# Nanobody substitutions against a Harpellales HPt domain-containing protein

Target, an HPt domain-containing protein from Harpellales: MQDSEILDHNIFNQLVEMDDDEHVFLSQLILNYFKHAETTFDKIRYCINTGDLDQLSRLGHSLKGSSASIGLTRMKQACERLQVLGKYKEQVDSNMPDEYLIEAAKIELKATEIEYKRVEEMFIYFFENQ

Starting nanobody, numbered sequentially along its chain: QVQLVEYGGGSVQAGGYLRLSCVASGSIFSIFITGWYRQAPGKERELVASITSRGVAYYADSVKGRFTISRDNAKNTVYLQMNSLKPEDTAVYYCAARDAEGLGNAYWGQGTQVTVSS

Structure prediction before any mutation:
């Protein structure tokens, strides 16, 4: 399985090398990532609906770390954008209207969910062809 | 290393128009937010407009309805269309970009003069 746009092969191949012949380690790691990601998306939707930019940034940071740890480069980058939006007033311009940042976050979340769907399909294909 | 260069400044009469360009070079695929700022002599630099890589735009109240920010990803360029110019718009205009890598690094252009005469 190779997709240099979605997956960092150096990171992912190290995980594959740690796996056993039954693929228990790798499959559990990826299933835990899916559970974490789906929970985090629900929390991000809630933060966007309530205007909680600080929590948006924290959730983006958390999923960024998880995505990076398994080599999901595009997911990591998408989560970084959510994190930047959540911290924008603190780090760049305290007068930026919340409504603008929330609008941008809604659009970035949709893009992140699309990338996540690609990741799901990639791993389903991977495990189905083992 | 992102480098930004502004183009399109100049002199125009009140009621006229100008289009500024901010051209980015270097490792630009990480640029997330680009903004136009302006600074008149003796005044602080102020944000005029900003746009995300997905096209979400913000405008300062003083320019709403007159200025339009837009993005051409293929050319790595952000534009500021300035219509119905007023003498109060006279300033050096700077573009600034912020990426989404690490801590969100900021990059600034050198500036371009806009002068609006009455």

All structures and binding effects described here are computed, and none comes from an experimental measurement.

## The CDR2 and CDR3 loops

What happens with serine in place of Arg54, in the binder's CDR2?

Prediction: The substitution is expected to reduce affinity. Arg54 forms a salt bridge with target Glu108 and lies against Ile107, Glu108 and Ala111, though it is also near the target's positive Arg81. Serine keeps only a hydrogen bond to Glu108, so the lost charge pairing and packing probably outweigh any relief from repulsion. The starting design remains the parent sequence, the best so far and the basis for the next candidate.

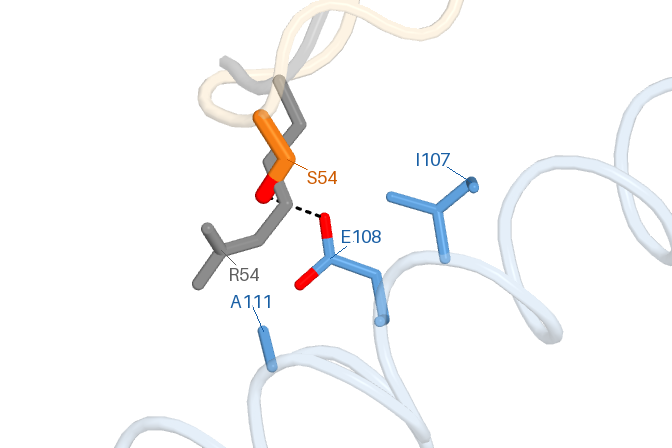
Serine (new side chain, orange) in place of Arg54 (old side chain, gray), with target Ile107, Glu108 and Ala111 (blue). In every panel, a dashed line is a polar contact in that particular model; only those that persist from model to model count as bonds in the text.

How does the binder fare with threonine in place of Asp99, in CDR3?

Prediction: The calculation strongly favors this candidate. Asp99 only grazes target Val84, and threonine makes no lasting target contact. Elsewhere, binder Phe29 gains contact with target Met1 and binder Leu103 with target Val84, while binder Val56 loses a backbone hydrogen bond to target Tyr100. The benefit may therefore be indirect, perhaps through a shift in the loops. Thr99 joins the parent sequence.

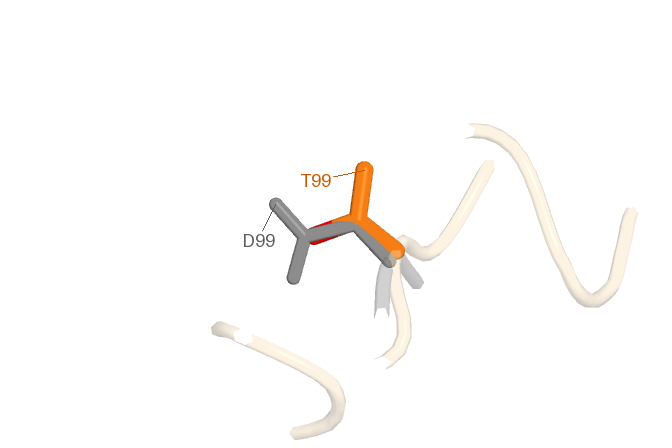
Threonine in place of Asp99, with no target residue near enough to be drawn.

What is the effect of lysine in place of Glu101, also in the binder's CDR3?

Prediction: Lysine is predicted to destabilize the complex greatly. Glu101 sits near target Glu80, so reversing its charge might seem helpful, yet the candidate has no reliable bound arrangement. The parent's contacts do not explain this result.

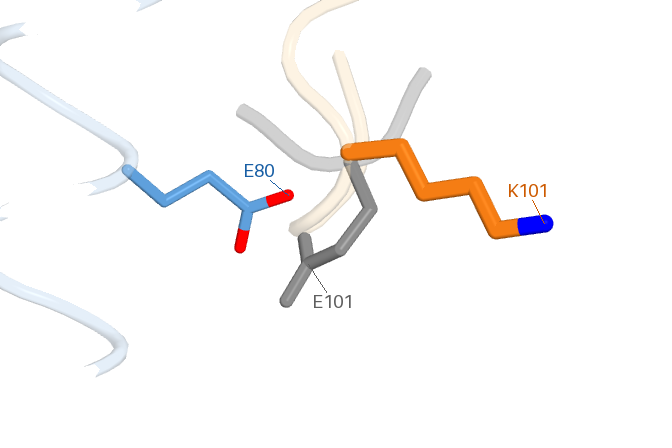
Lysine in place of Glu101, overlaid on the parent's pose near target Glu80.

## The aromatic residues of CDR1

What follows from lysine in place of binder Phe29?

Prediction: This candidate is disfavored by the calculation. Phe29 rests against Met1 and Gln2 at the start of the target chain, whereas lysine hardly reaches them. Losing the ring's broad contact surface is a plausible cause.

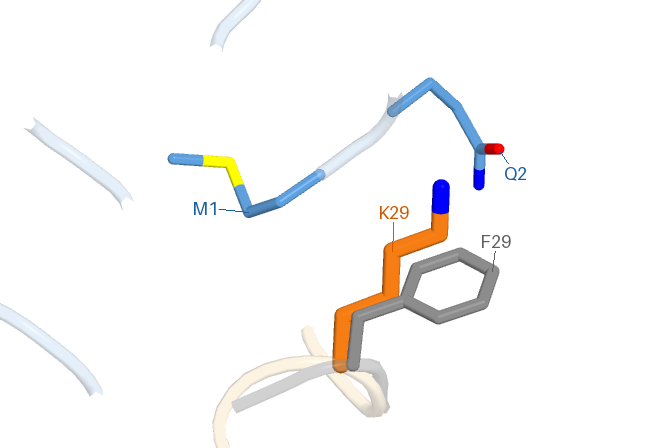
Lysine in place of Phe29, with target Met1 and Gln2.

How does the complex respond to tryptophan in place of binder Phe32?

Prediction: Tryptophan is expected to reduce affinity sharply. Phe32 nestles among target Arg81, Val84, Leu85 and Glu108, and with tryptophan the binder cannot be placed with confidence. The larger ring system may not fit this partly hydrophobic site.

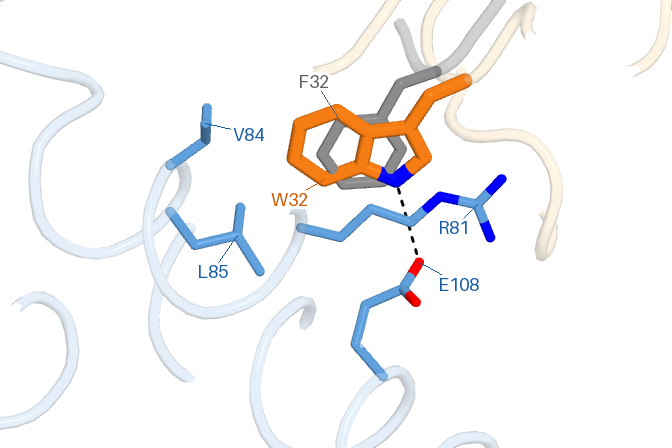
Tryptophan in place of Phe32, with target Arg81, Val84, Leu85 and Glu108.

## CDR2 and the facing helix and loop

What does aspartate in place of binder Arg54 do?

Prediction: It is predicted to destabilize the complex severely. Aspartate still touches target Ile107 but gives up the packing against Glu108 and Ala111. It also puts a negative charge beside Glu108, probably turning an attraction into a repulsion.

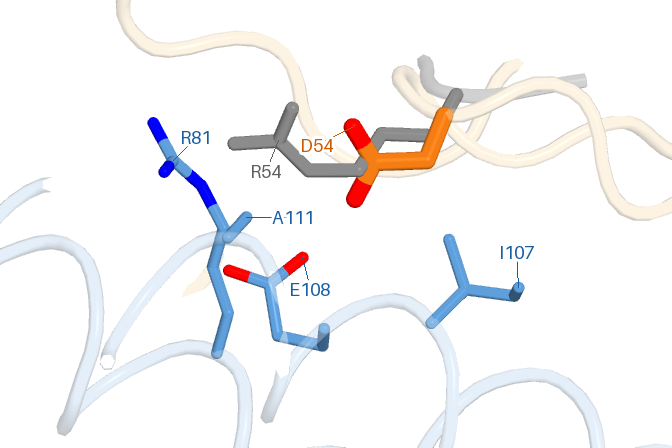
Aspartate in place of Arg54, with target Arg81, Ile107, Glu108 and Ala111.

What results from glutamate in place of binder Val56?

Prediction: The calculation strongly disfavors glutamate. Valine fits against target Tyr100, Glu103, Ala104 and Ile107, while the candidate yields no dependable model of the complex. A carboxylate is probably ill suited to a largely nonpolar patch that already carries the negative Glu103.

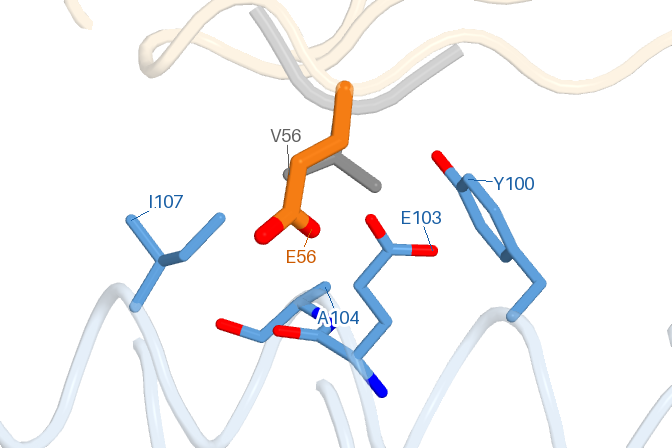
Glutamate in place of Val56, overlaid on the parent's pose with target Tyr100, Glu103, Ala104 and Ile107.

How does a candidate with valine in place of binder Tyr58 compare with the parent sequence?

Prediction: A large reduction in affinity is expected. Tyr58 spans target Met96, Pro97 and Tyr100, where a loop meets a helix. Valine retains Pro97 and Tyr100 but loses Met96, suggesting that it is too small to cover this surface.

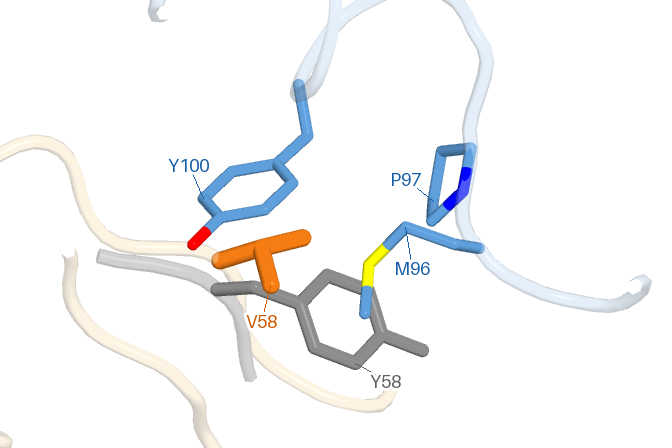
Valine in place of Tyr58, with target Met96, Pro97 and Tyr100.

What about asparagine in place of binder Val56?

Prediction: Asparagine is predicted to destabilize the complex markedly. Valine's contacts with target Tyr100, Glu103, Ala104 and Ile107 give way to an uncertain binding mode. Since neutral asparagine and charged glutamate both fare poorly, the shared problem is probably polarity in a spot that suits a hydrophobic group.

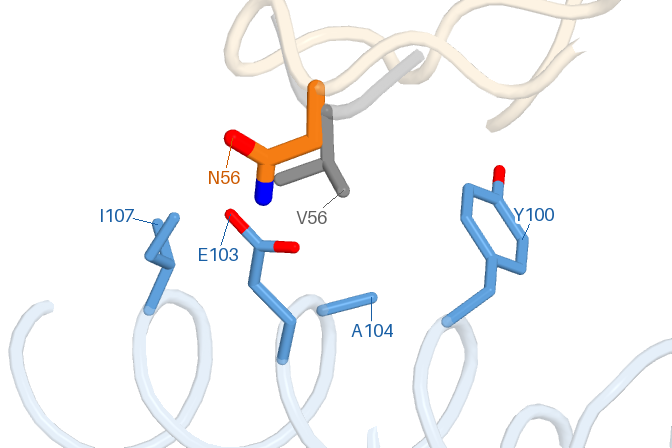
Asparagine in place of Val56, overlaid on the parent's pose with target Tyr100, Glu103, Ala104 and Ile107.

What changes with tyrosine in place of binder Ser53?

Prediction: The candidate is heavily disfavored by the calculation. Serine merely brushes target Glu108, whereas tyrosine packs against and hydrogen-bonds to both Arg81 and Glu108. These added contacts do not account for the result, although the bulky ring might disturb a region that binder Phe32 and Arg54 already use.

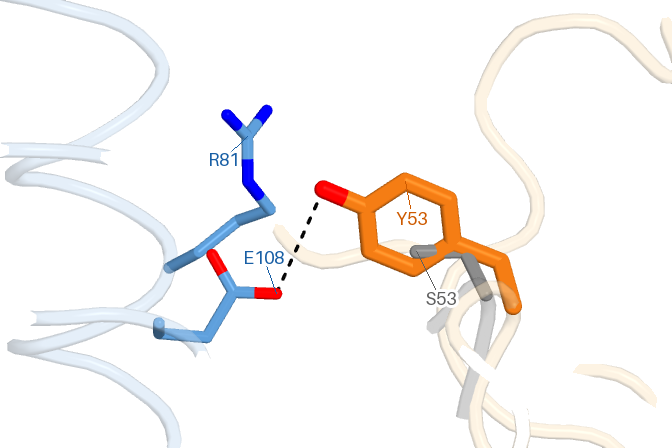
Tyrosine in place of Ser53, with target Arg81 and Glu108.

How does phenylalanine in place of binder Arg54 affect the complex?

Prediction: It is expected to reduce affinity greatly, and no trustworthy pose emerges. A ring could in principle lie against target Ile107 and Ala111, but it cannot replace the salt bridge to Glu108. Together with serine and aspartate, this suggests that the position needs both reach and positive charge.

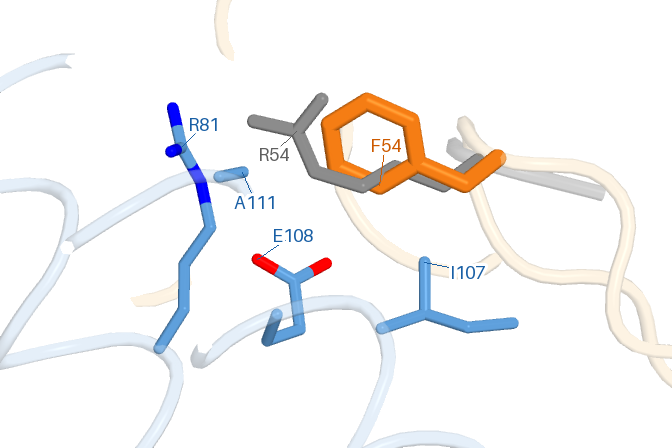
Phenylalanine in place of Arg54, with target Arg81, Ile107, Glu108 and Ala111.

What is the outcome of arginine in place of binder Tyr58?

Prediction: Strong destabilization of the complex is predicted. Tyrosine covers target Met96, Pro97 and Tyr100, but the arginine candidate has no well-defined placement. Considering valine as well, this surface seems to prefer a broad aromatic ring to either a short branch or a long charged chain.

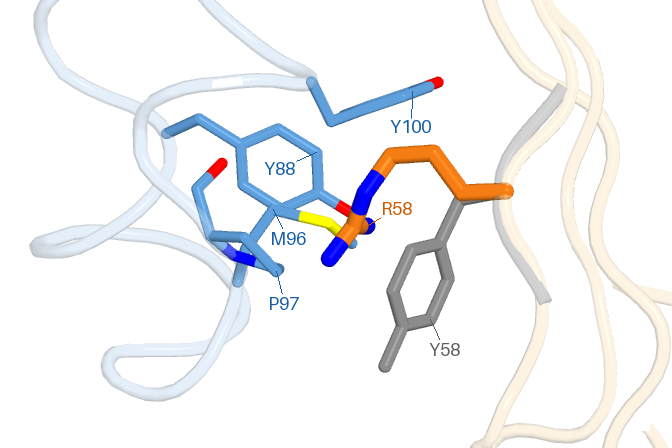
Arginine in place of Tyr58, overlaid on the parent's pose with target Tyr88, Met96, Pro97 and Tyr100.

## CDR1 and the patch around target Val84

What happens with isoleucine in place of binder Phe32?

Prediction: The calculation disfavors isoleucine by a wide margin. It keeps contact with target Arg81 and Val84 but no longer reaches Leu85 or Glu108. Hydrophobic character alone appears insufficient without the ring's size and shape.

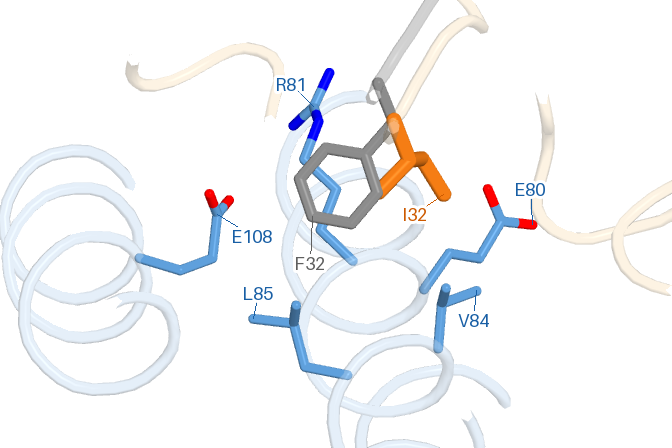
Isoleucine in place of Phe32, with target Glu80, Arg81, Val84, Leu85 and Glu108.

And with serine in place of binder Phe32?

Prediction: Serine is expected to reduce affinity steeply. The bound arrangement becomes uncertain, and a small polar group presumably cannot replace the ring's packing against target Arg81, Val84, Leu85 and Glu108. Phenylalanine thus outperforms the larger, the aliphatic and the polar replacement, which points to a close fit.

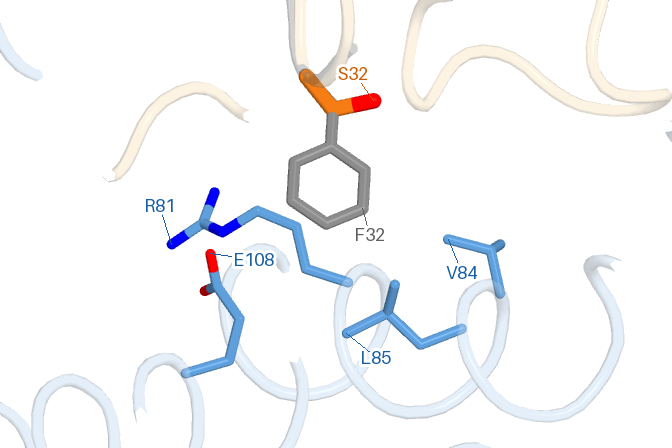
Serine in place of Phe32, overlaid on the parent's pose with target Arg81, Val84, Leu85 and Glu108.

## CDR3 and the base of CDR2

What does asparagine in place of Gly102, in the binder's CDR3, do?

Prediction: This substitution is predicted to stabilize the complex. Neither glycine nor asparagine holds a steady contact with the target, so the contacts offer no explanation, though an effect on loop flexibility is possible. Asn102 is carried forward with Thr99 in the parent sequence.

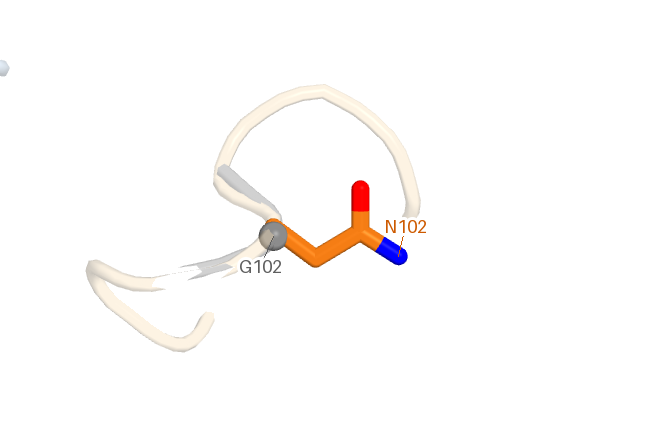
Asparagine in place of Gly102, with no target residue near enough to be drawn.

How does the binder fare with arginine in place of Ser50, in CDR2?

Prediction: Arginine is strongly disfavored by the calculation. Ser50 hydrogen-bonds to target Tyr100, whereas arginine hydrogen-bonds to Tyr88 and leans on Tyr88 and Met96. Binder Glu101 also ceases to lie near target Glu80. Losing the Tyr100 bond, or accommodating a much larger charged group, may cost more than these changes return.

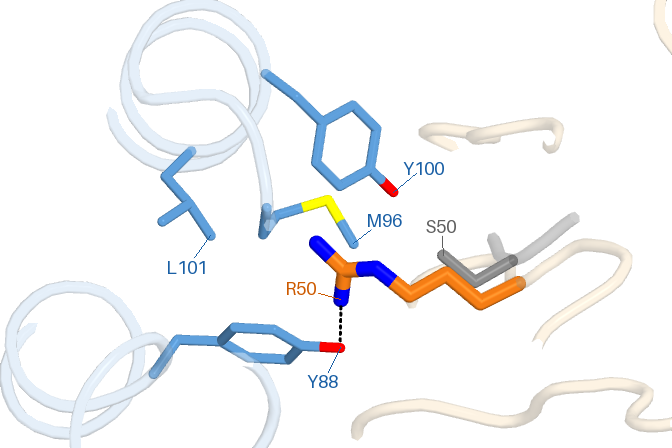
Arginine in place of Ser50, with target Tyr88, Met96, Tyr100 and Leu101.

What follows from lysine in place of Arg98, in the binder's CDR3?

Prediction: Lysine is expected to reduce affinity greatly. Arg98 rests on target Val92, while lysine contacts Val84, Tyr88, Gln91 and Val92 and hydrogen-bonds to Gln91. In the binder's framework, Tyr37 gains packing and a hydrogen bond with target Asp93, and Leu47 meets target Met96. Meanwhile binder Tyr58 loses target Met96, binder Leu103 loses target Tyr88, and binder Glu101 is no longer close to target Glu80. Although the charge is conserved, the interface appears to shift into a less favorable arrangement.

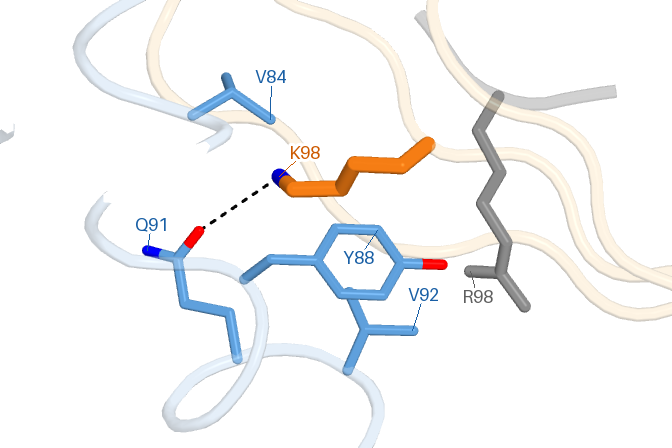
Lysine in place of Arg98, with target Val84, Tyr88, Gln91 and Val92.

## The whole interface

The best design overall has threonine in place of Asp99 and asparagine in place of Gly102, which together are expected to enhance affinity greatly over the start.

Final sequence: QVQLVEYGGGSVQAGGYLRLSCVASGSIFSIFITGWYRQAPGKERELVASITSRGVAYYADSVKGRFTISRDNAKNTVYLQMNSLKPEDTAVYYCAARTAENLGNAYWGQGTQVTVSS

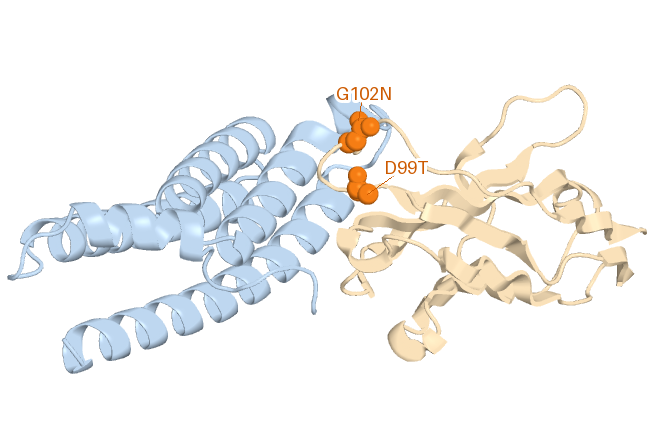
The final complex, with the target pale blue, the binder pale orange and the substituted Thr99 and Asn102 side chains as orange spheres.

The predictions favor an interface carried by closely fitted CDR1 and CDR2 side chains. Binder position 32 suits phenylalanine against target Val84 and Leu85, and position 54 suits arginine paired with target Glu108. Position 56 suits a compact hydrophobic group by target Ala104 and Ile107, and position 58 an aromatic ring across target Met96, Pro97 and Tyr100. Binder Phe29, Ser50, Ser53, Arg98 and Glu101 are each preferred to the one alternative tried. In CDR3, the calculation favors neutral, polar Thr99 and Asn102, although neither steadily touches the target.

The predictions argue against resizing binder Phe32, putting polar groups at position 56, removing the positive charge at 54 or the ring at 58, and adding bulk at 50 or 53. They also show that extra contacts or an apparently better charge match can accompany a less favored complex.